# Designing a minibinder against a Flavobacteriaceae cAMP-binding domain

The target is a cAMP-binding domain of CRP or of a cAMP-dependent protein kinase regulatory subunit, from Flavobacteriaceae.

Target sequence: MPVQYIAQHSRLKEKDKLEIASYFKALDFSNGDLLLKEGAYTKQLFFIQKGFVRSFYRLENGTEKTHWIYTDDDFVTSWYSFFTLEPSFESLQVLGDTSVYSISIADYKKLYKRNEPFRAFMNEYYQQVIAEMDYLSKTFMHMSAKEKYLFLLKTSPKLVREIKLGYLASLLDISQETLSRVRRQV

Starting binder: MRFDDFRDALREKGIPFSFDEATARRILRGFIRELERLRDAAATDPDAFHEAYEVLFKIILLPALFPDLHRPDFTEAIQLFRDVASEYRRRR

A model of the two together, with the target as the first chain:
Amino acid sequence: MPVQYIAQHSRLKEKDKLEIASYFKALDFSNGDLLLKEGAYTKQLFFIQKGFVRSFYRLENGTEKTHWIYTDDDFVTSWYSFFTLEPSFESLQVLGDTSVYSISIADYKKLYKRNEPFRAFMNEYYQQVIAEMDYLSKTFMHMSAKEKYLFLLKTSPKLVREIKLGYLASLLDISQETLSRVRRQV
Amino acid sequence: MRFDDFRDALREKGIPFSFDEATARRILRGFIRELERLRDAAATDPDAFHEAYEVLFKIILLPALFPDLHRPDFTEAIQLFRDVASEYRRRR
Repeated sequence: MPVQYIAQHSRLKEKDKLEIASYFKALDFSNGDLLLKEGAYTKQLFFIQKGFVRSFYRLENGTEKTHWIYTDDDFVTSWYSFFTLEPSFESLQVLGDTSVYSISIADYKKLYKRNEPFRAFMNEYYQQVIAEMDYLSKTFMHMSAKEKYLFLLKTSPKLVREIKLGYLASLLDISQETLSRVRRQV
Repeated sequence: MRFDDFRDALREKGIPFSFDEATARRILRGFIRELERLRDAAATDPDAFHEAYEVLFKIILLPALFPDLHRPDFTEAIQLFRDVASEYRRRR
């Protein structure tokens, strides 16, 4: 549950826990379900209780480019659509059976404004996401395929263990053949 | 992505990451310059959209962190991304 995850990282009074919990609705999805289709407006923010959500968009040649794969304890939406109120450039797809908690954008804005512990936590969460992206954008271009794989194995072992090879290769920006070879070497 | 595992990886690499509003404004201006370069390259560089999207992802979270962030710069960054995205869609 989102409130339980937040309570692990910040001090929460009981009233704040109850308020946060009251805004989120539990939902279950099956492998391949779309939480958001490219071209649609985002309506919800999701918190992943268990499972995976892939963010992707289509390239000119029709292939899919995986932007990111979210897993347990991640907040996920199309952040572009969420903040700009424009149609999303990306799709969000569930990989494997996945349980989430959902909050509407309107309710998120209310909660963010009203609940200081929630707001403080989300700000720290955003800083961590920015740090991840900044580190990855600066370092992945200099990493070998093996180094990329070992980094992911260290930082997201569940992802490496459970995600189909093709999606993992797309995330690492290497071919499936290269990834297969690298996995065999380790 | 797990906070603790990623944060530990940053410490092992000696990469501190925390910033204030002044740093966020500097970062935003740097991203605007990158997006200008990518917009100018969009007609000829097949990777321009992917690069712009990665930049956009970093920019788009800044208003959540810094609600007083200079809005015209944020709006300019979004428009630059849309220009790259328009060229990408035209080529699809």

All structures and binding outcomes here are computed predictions, not measurements.

## Mutant 1

Problem: What do L61S in binder helix 3 and R92S at the C-terminus do?

Solution: Computed binding goes down. Serine removes a hydrophobic side chain and a positive charge, but neither sequence docks convincingly, so contacts cannot explain the drop. The start remains the parent sequence.

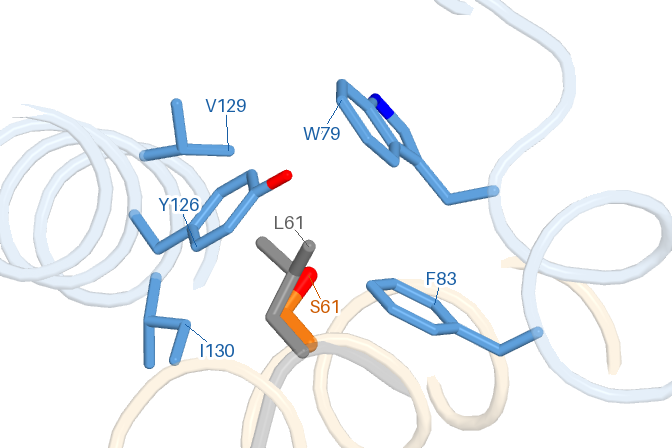
Binder L61S with target W79, F83 and Y126; old side chains are gray, new ones orange and target residues blue. Dashes in these pictures mark polar contacts in a single prediction; the text follows the consensus of the predictions, so the two can differ.

## Mutant 2

Problem: How does the binder fare with L56F and L61V, both in helix 3?

Solution: It underperforms in silico, and both mutations are dropped. One leucine becomes aromatic and the other shorter, with no reliable pose to show why that matters.

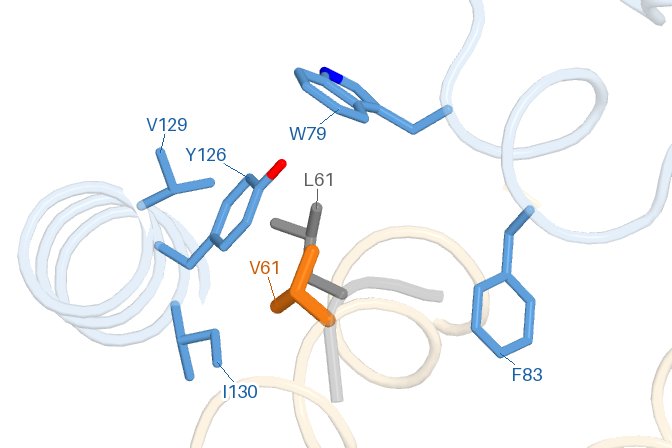
Binder L61V with target W79, F83 and Y126.

## Mutant 3

Problem: What follows from L10W in binder helix 1 and K58Y in helix 3?

Solution: Computed binding falls, so the parent sequence stays. The binder gains aromatic bulk and loses a charge, while its placement remains uncertain.

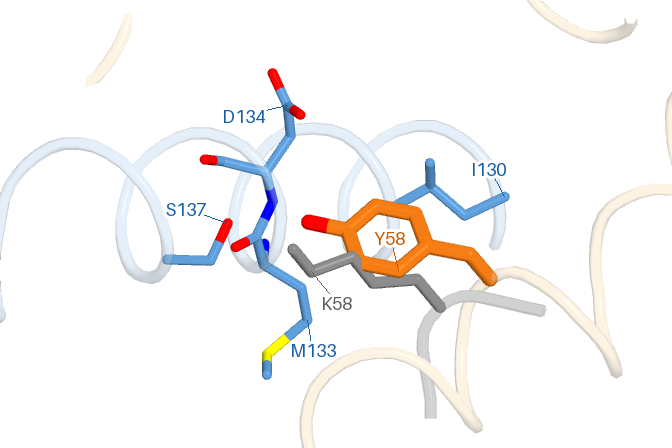
Binder K58Y with target I130, M133 and D134.

## Mutant 4

Problem: How do L65F in binder helix 3 and F81Q in helix 4 affect the prediction?

Solution: The pair underperforms and is discarded. It adds a ring to one helix and takes one from the other, again leaving no trustworthy contacts to interpret.

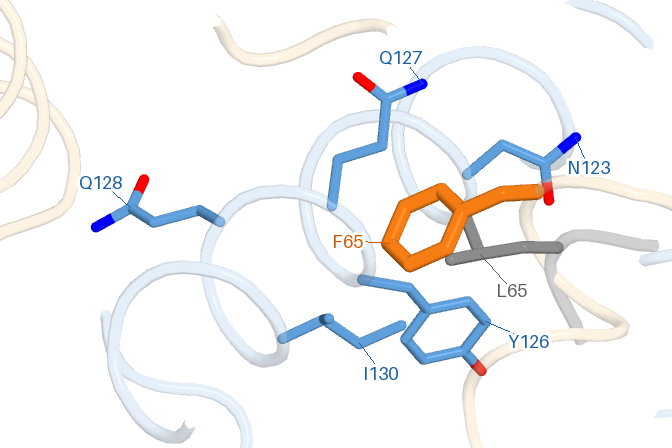
Binder L65F with target N123, Y126 and Q127.

## Mutant 5

Problem: What happens with F81R and Y88G in binder helix 4?

Solution: Computed binding goes down, and neither mutation is kept. Losing aromatic rings and adding flexible glycine might weaken the helix, though no dependable pose supports that guess.

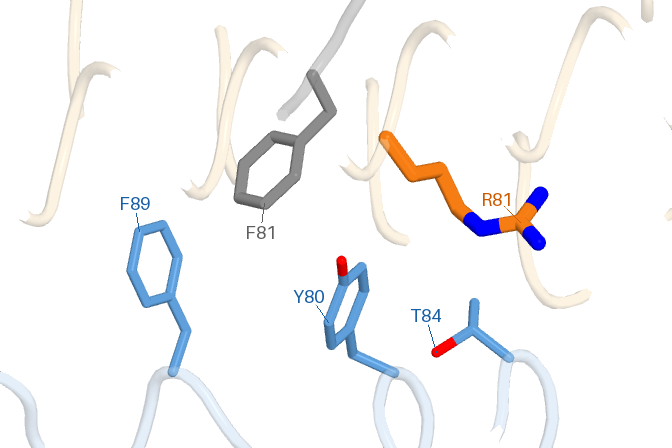
Binder F81R with target Y80, T84 and F89.

## Mutant 6

Problem: What about F57L and I60Y in binder helix 3?

Solution: The parent sequence outperforms this mutant in silico and is retained. Moving aromatic bulk about a turn along the helix leaves the docking unresolved.

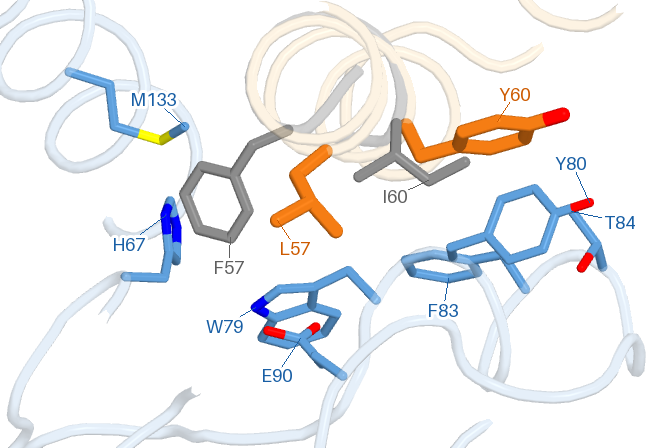
Binder F57L and I60Y with target H67, W79, F83 and M133.

## Mutant 7

Problem: What comes of E54F and F57E in binder helix 3?

Solution: Computed binding rises sharply, and this becomes the parent sequence. A credible pose appears, with binder F54 against target H67, M133, L136, S137 and M141. Binder E57 hydrogen-bonds to target H67 and touches M133, despite lying near the like-charged E90. The exchange probably presents a ring to a largely hydrophobic patch and a polar group to the histidine, although the two effects cannot be separated.

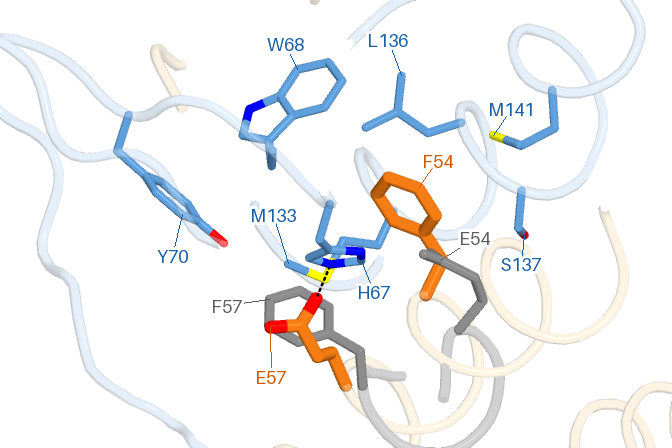
Binder E54F and F57E with target H67, M133, L136 and M141.

## Mutant 8

Problem: How do E51D and E57W in binder helix 3 compare with the parent sequence?

Solution: They underperform in silico and are dropped. Binder position 51 barely reaches the target either way. Binder W57 rests on target Y70, W79 and M133 but gives up the hydrogen bond to H67. Binder H50 also loses its bond to that histidine's backbone, and binder E34 its salt bridge to target K138. The new packing apparently cannot repay these polar losses.

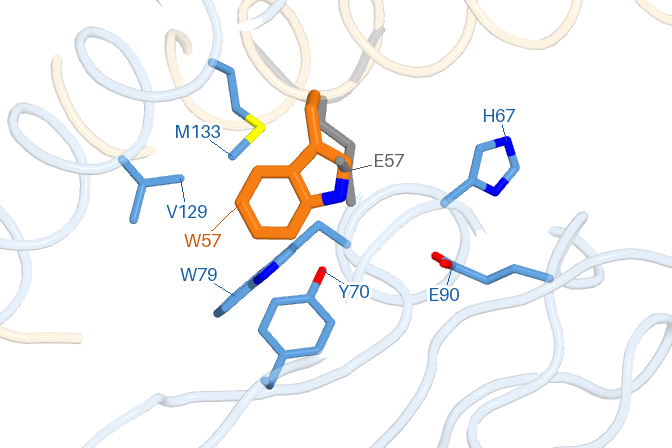
Binder E57W with target H67, Y70, W79 and M133.

## Mutant 9

Problem: What is the effect of F3R in binder helix 1 and Y53H in helix 3?

Solution: Computed binding goes up, and both mutations carry forward. Binder F3 lies against target Q128, whereas R3 forms salt bridges with target D74 and E132. Binder H53 keeps tyrosine's packing on target H67, F89 and E90, while its hydrogen bond shifts from E90 to H67. Charge pairing plausibly helps, but either mutation could be responsible.

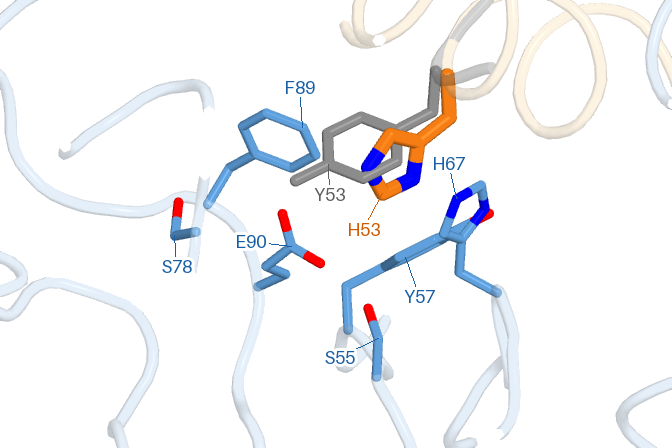
Binder Y53H with target H67, F89 and E90.

## Mutant 10

Problem: What do F17W and F19L do in the loop after binder helix 1?

Solution: Computed binding holds about level, and the parent sequence stays. Binder F17 only grazes the target, while W17 settles against target Q128 and A131. Binder L19 keeps the backbone hydrogen bond to target Q127 but loses phenylalanine's packing on Q127 and I130. Gain and loss may cancel.

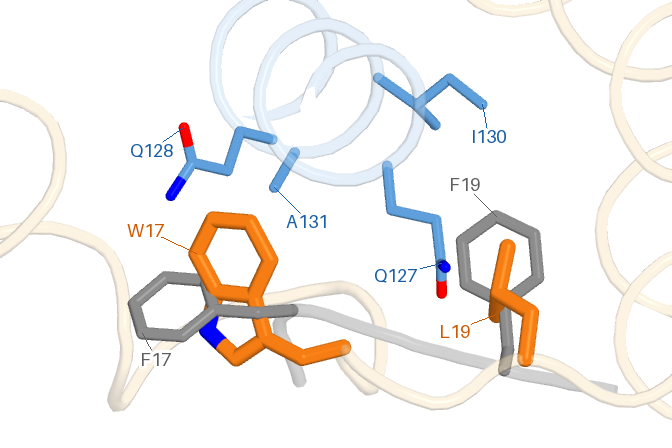
Binder F17W and F19L with target Q127, Q128, I130 and A131.

## Mutant 11

Problem: How does the binder respond to F17V in that loop and F54R in helix 3?

Solution: It underperforms badly in silico, so neither is kept. Binder position 17 stays marginal. Binder R54 retains target H67 but loses the ring's contacts with W68, M133, L136, S137 and M141, and the salt bridge from binder E34 to target K138 disappears. A charged side chain probably suits this greasy patch poorly.

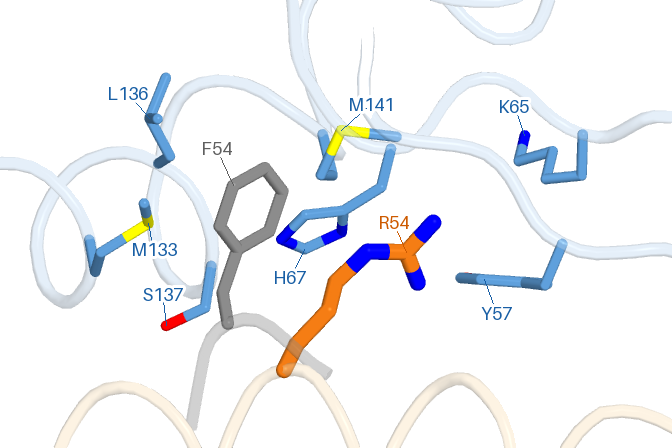
Binder F54R with target H67, M133, L136 and M141.

## Mutant 12

Problem: What results from F54V in binder helix 3 and R89M in helix 4?

Solution: Computed binding goes down, and the mutant is set aside. Binder V54 merely brushes target H67 and S137, and binder H50 and H53 lose hydrogen bonds to H67. Binder M89 forfeits only a faint contact with target E38. Valine seems too small to replace the ring, suggesting that position 54 needs size as well as hydrophobicity.

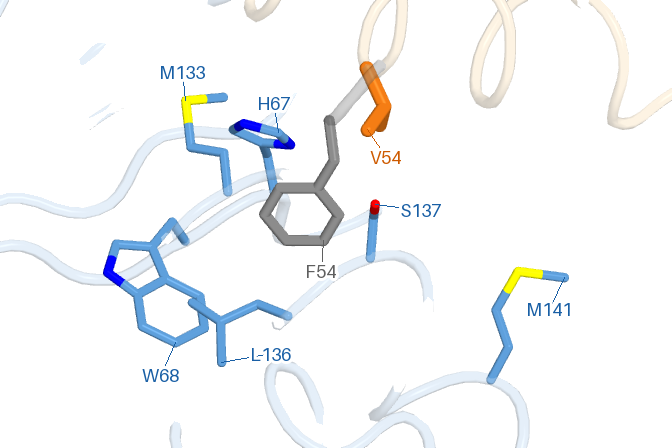
Binder F54V with target H67, M133, L136 and S137.

## Mutant 13

Problem: What changes with A42V in binder helix 2 and L61I in helix 3?

Solution: This mutant outperforms the parent sequence in silico and replaces it. Binder position 42 has no lasting target contact before or after. Like leucine, binder I61 nestles against target W79, F83, Y126 and I130, but it trades V129 for M133. Isoleucine may fit better, yet binder F6 and L10 lose some packing, so the contacts do not fully explain the gain.

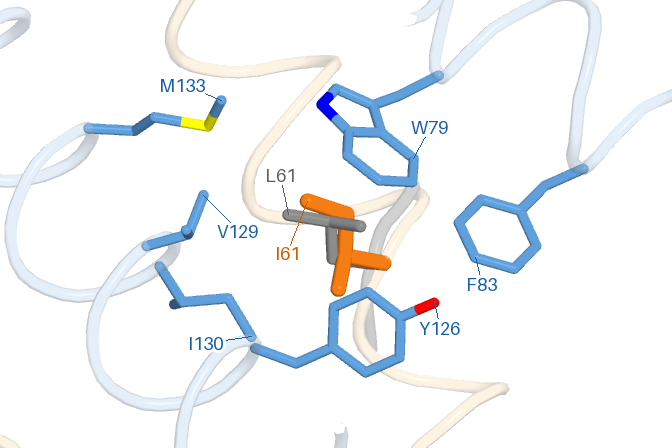
Binder L61I with target W79, F83, Y126, I130 and M133.

## Mutant 14

Problem: Where do E34V in binder helix 2 and I61T in helix 3 lead?

Solution: Computed binding drops steeply, and both are rejected. Binder V34 escapes the like charge of target D134 but sacrifices the salt bridge to K138. Binder T61 keeps target F83 and Y126 while losing W79, I130 and M133. Small, polar threonine likely underfills this hydrophobic pocket, though the lost bridge may also matter.

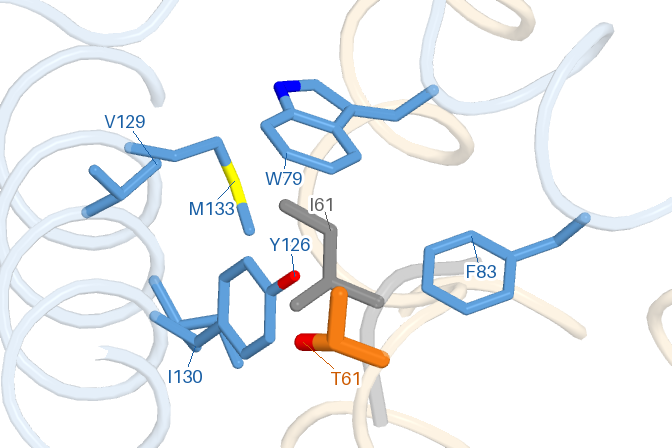
Binder I61T with target W79, F83, Y126, I130 and M133.

## Mutant 15

Problem: What do H50Y and E51P do in binder helix 3?

Solution: They underperform by a wide margin in silico, leaving the parent sequence unchanged. Binder H50 packs against target K65, H67 and M141 and hydrogen-bonds to H67, including its backbone; Y50 touches only target Y57. Binder P51 loses glutamate's contact with target S137 and hydrogen bond to H142. Proline may also distort the helix.

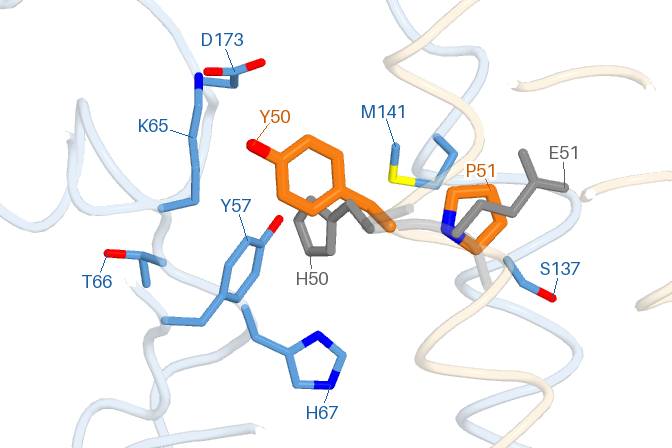
Binder H50Y and E51P with target Y57, K65, H67 and M141.

## What this target wants

The best design is mutant 13, which carries F3R, A42V, Y53H, E54F, F57E and L61I and far outperforms the start in silico.

Final binder: MRRDDFRDALREKGIPFSFDEATARRILRGFIRELERLRDAVATDPDAFHEAHFVLEKIIILPALFPDLHRPDFTEAIQLFRDVASEYRRRR

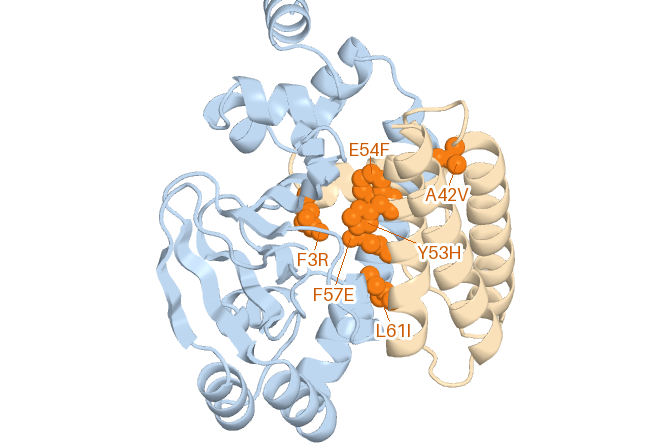
The final complex, with the target pale blue, the binder pale orange and side chains that differ from the start as orange spheres.

Binder helix 3 carries the core of the predicted interface. Because mutations come in pairs, the preferences at single positions are inferences.

The predictions favor a large hydrophobic ring at binder position 54, against target H67, L136 and M141, and isoleucine at binder position 61, among target W79, F83, Y126, I130 and M133. They favor hydrogen-bonding side chains at binder H50, H53 and E57, gathered around target H67, and at binder E51, facing target H142. Further out, they favor complementary charges: binder R3 with target D74 and E132, and binder E34 with target K138.

On the binder, the predictions argue against a small or charged residue at 54, a small polar one at 61, bulky aromatics at 50 or 57, and proline at 51.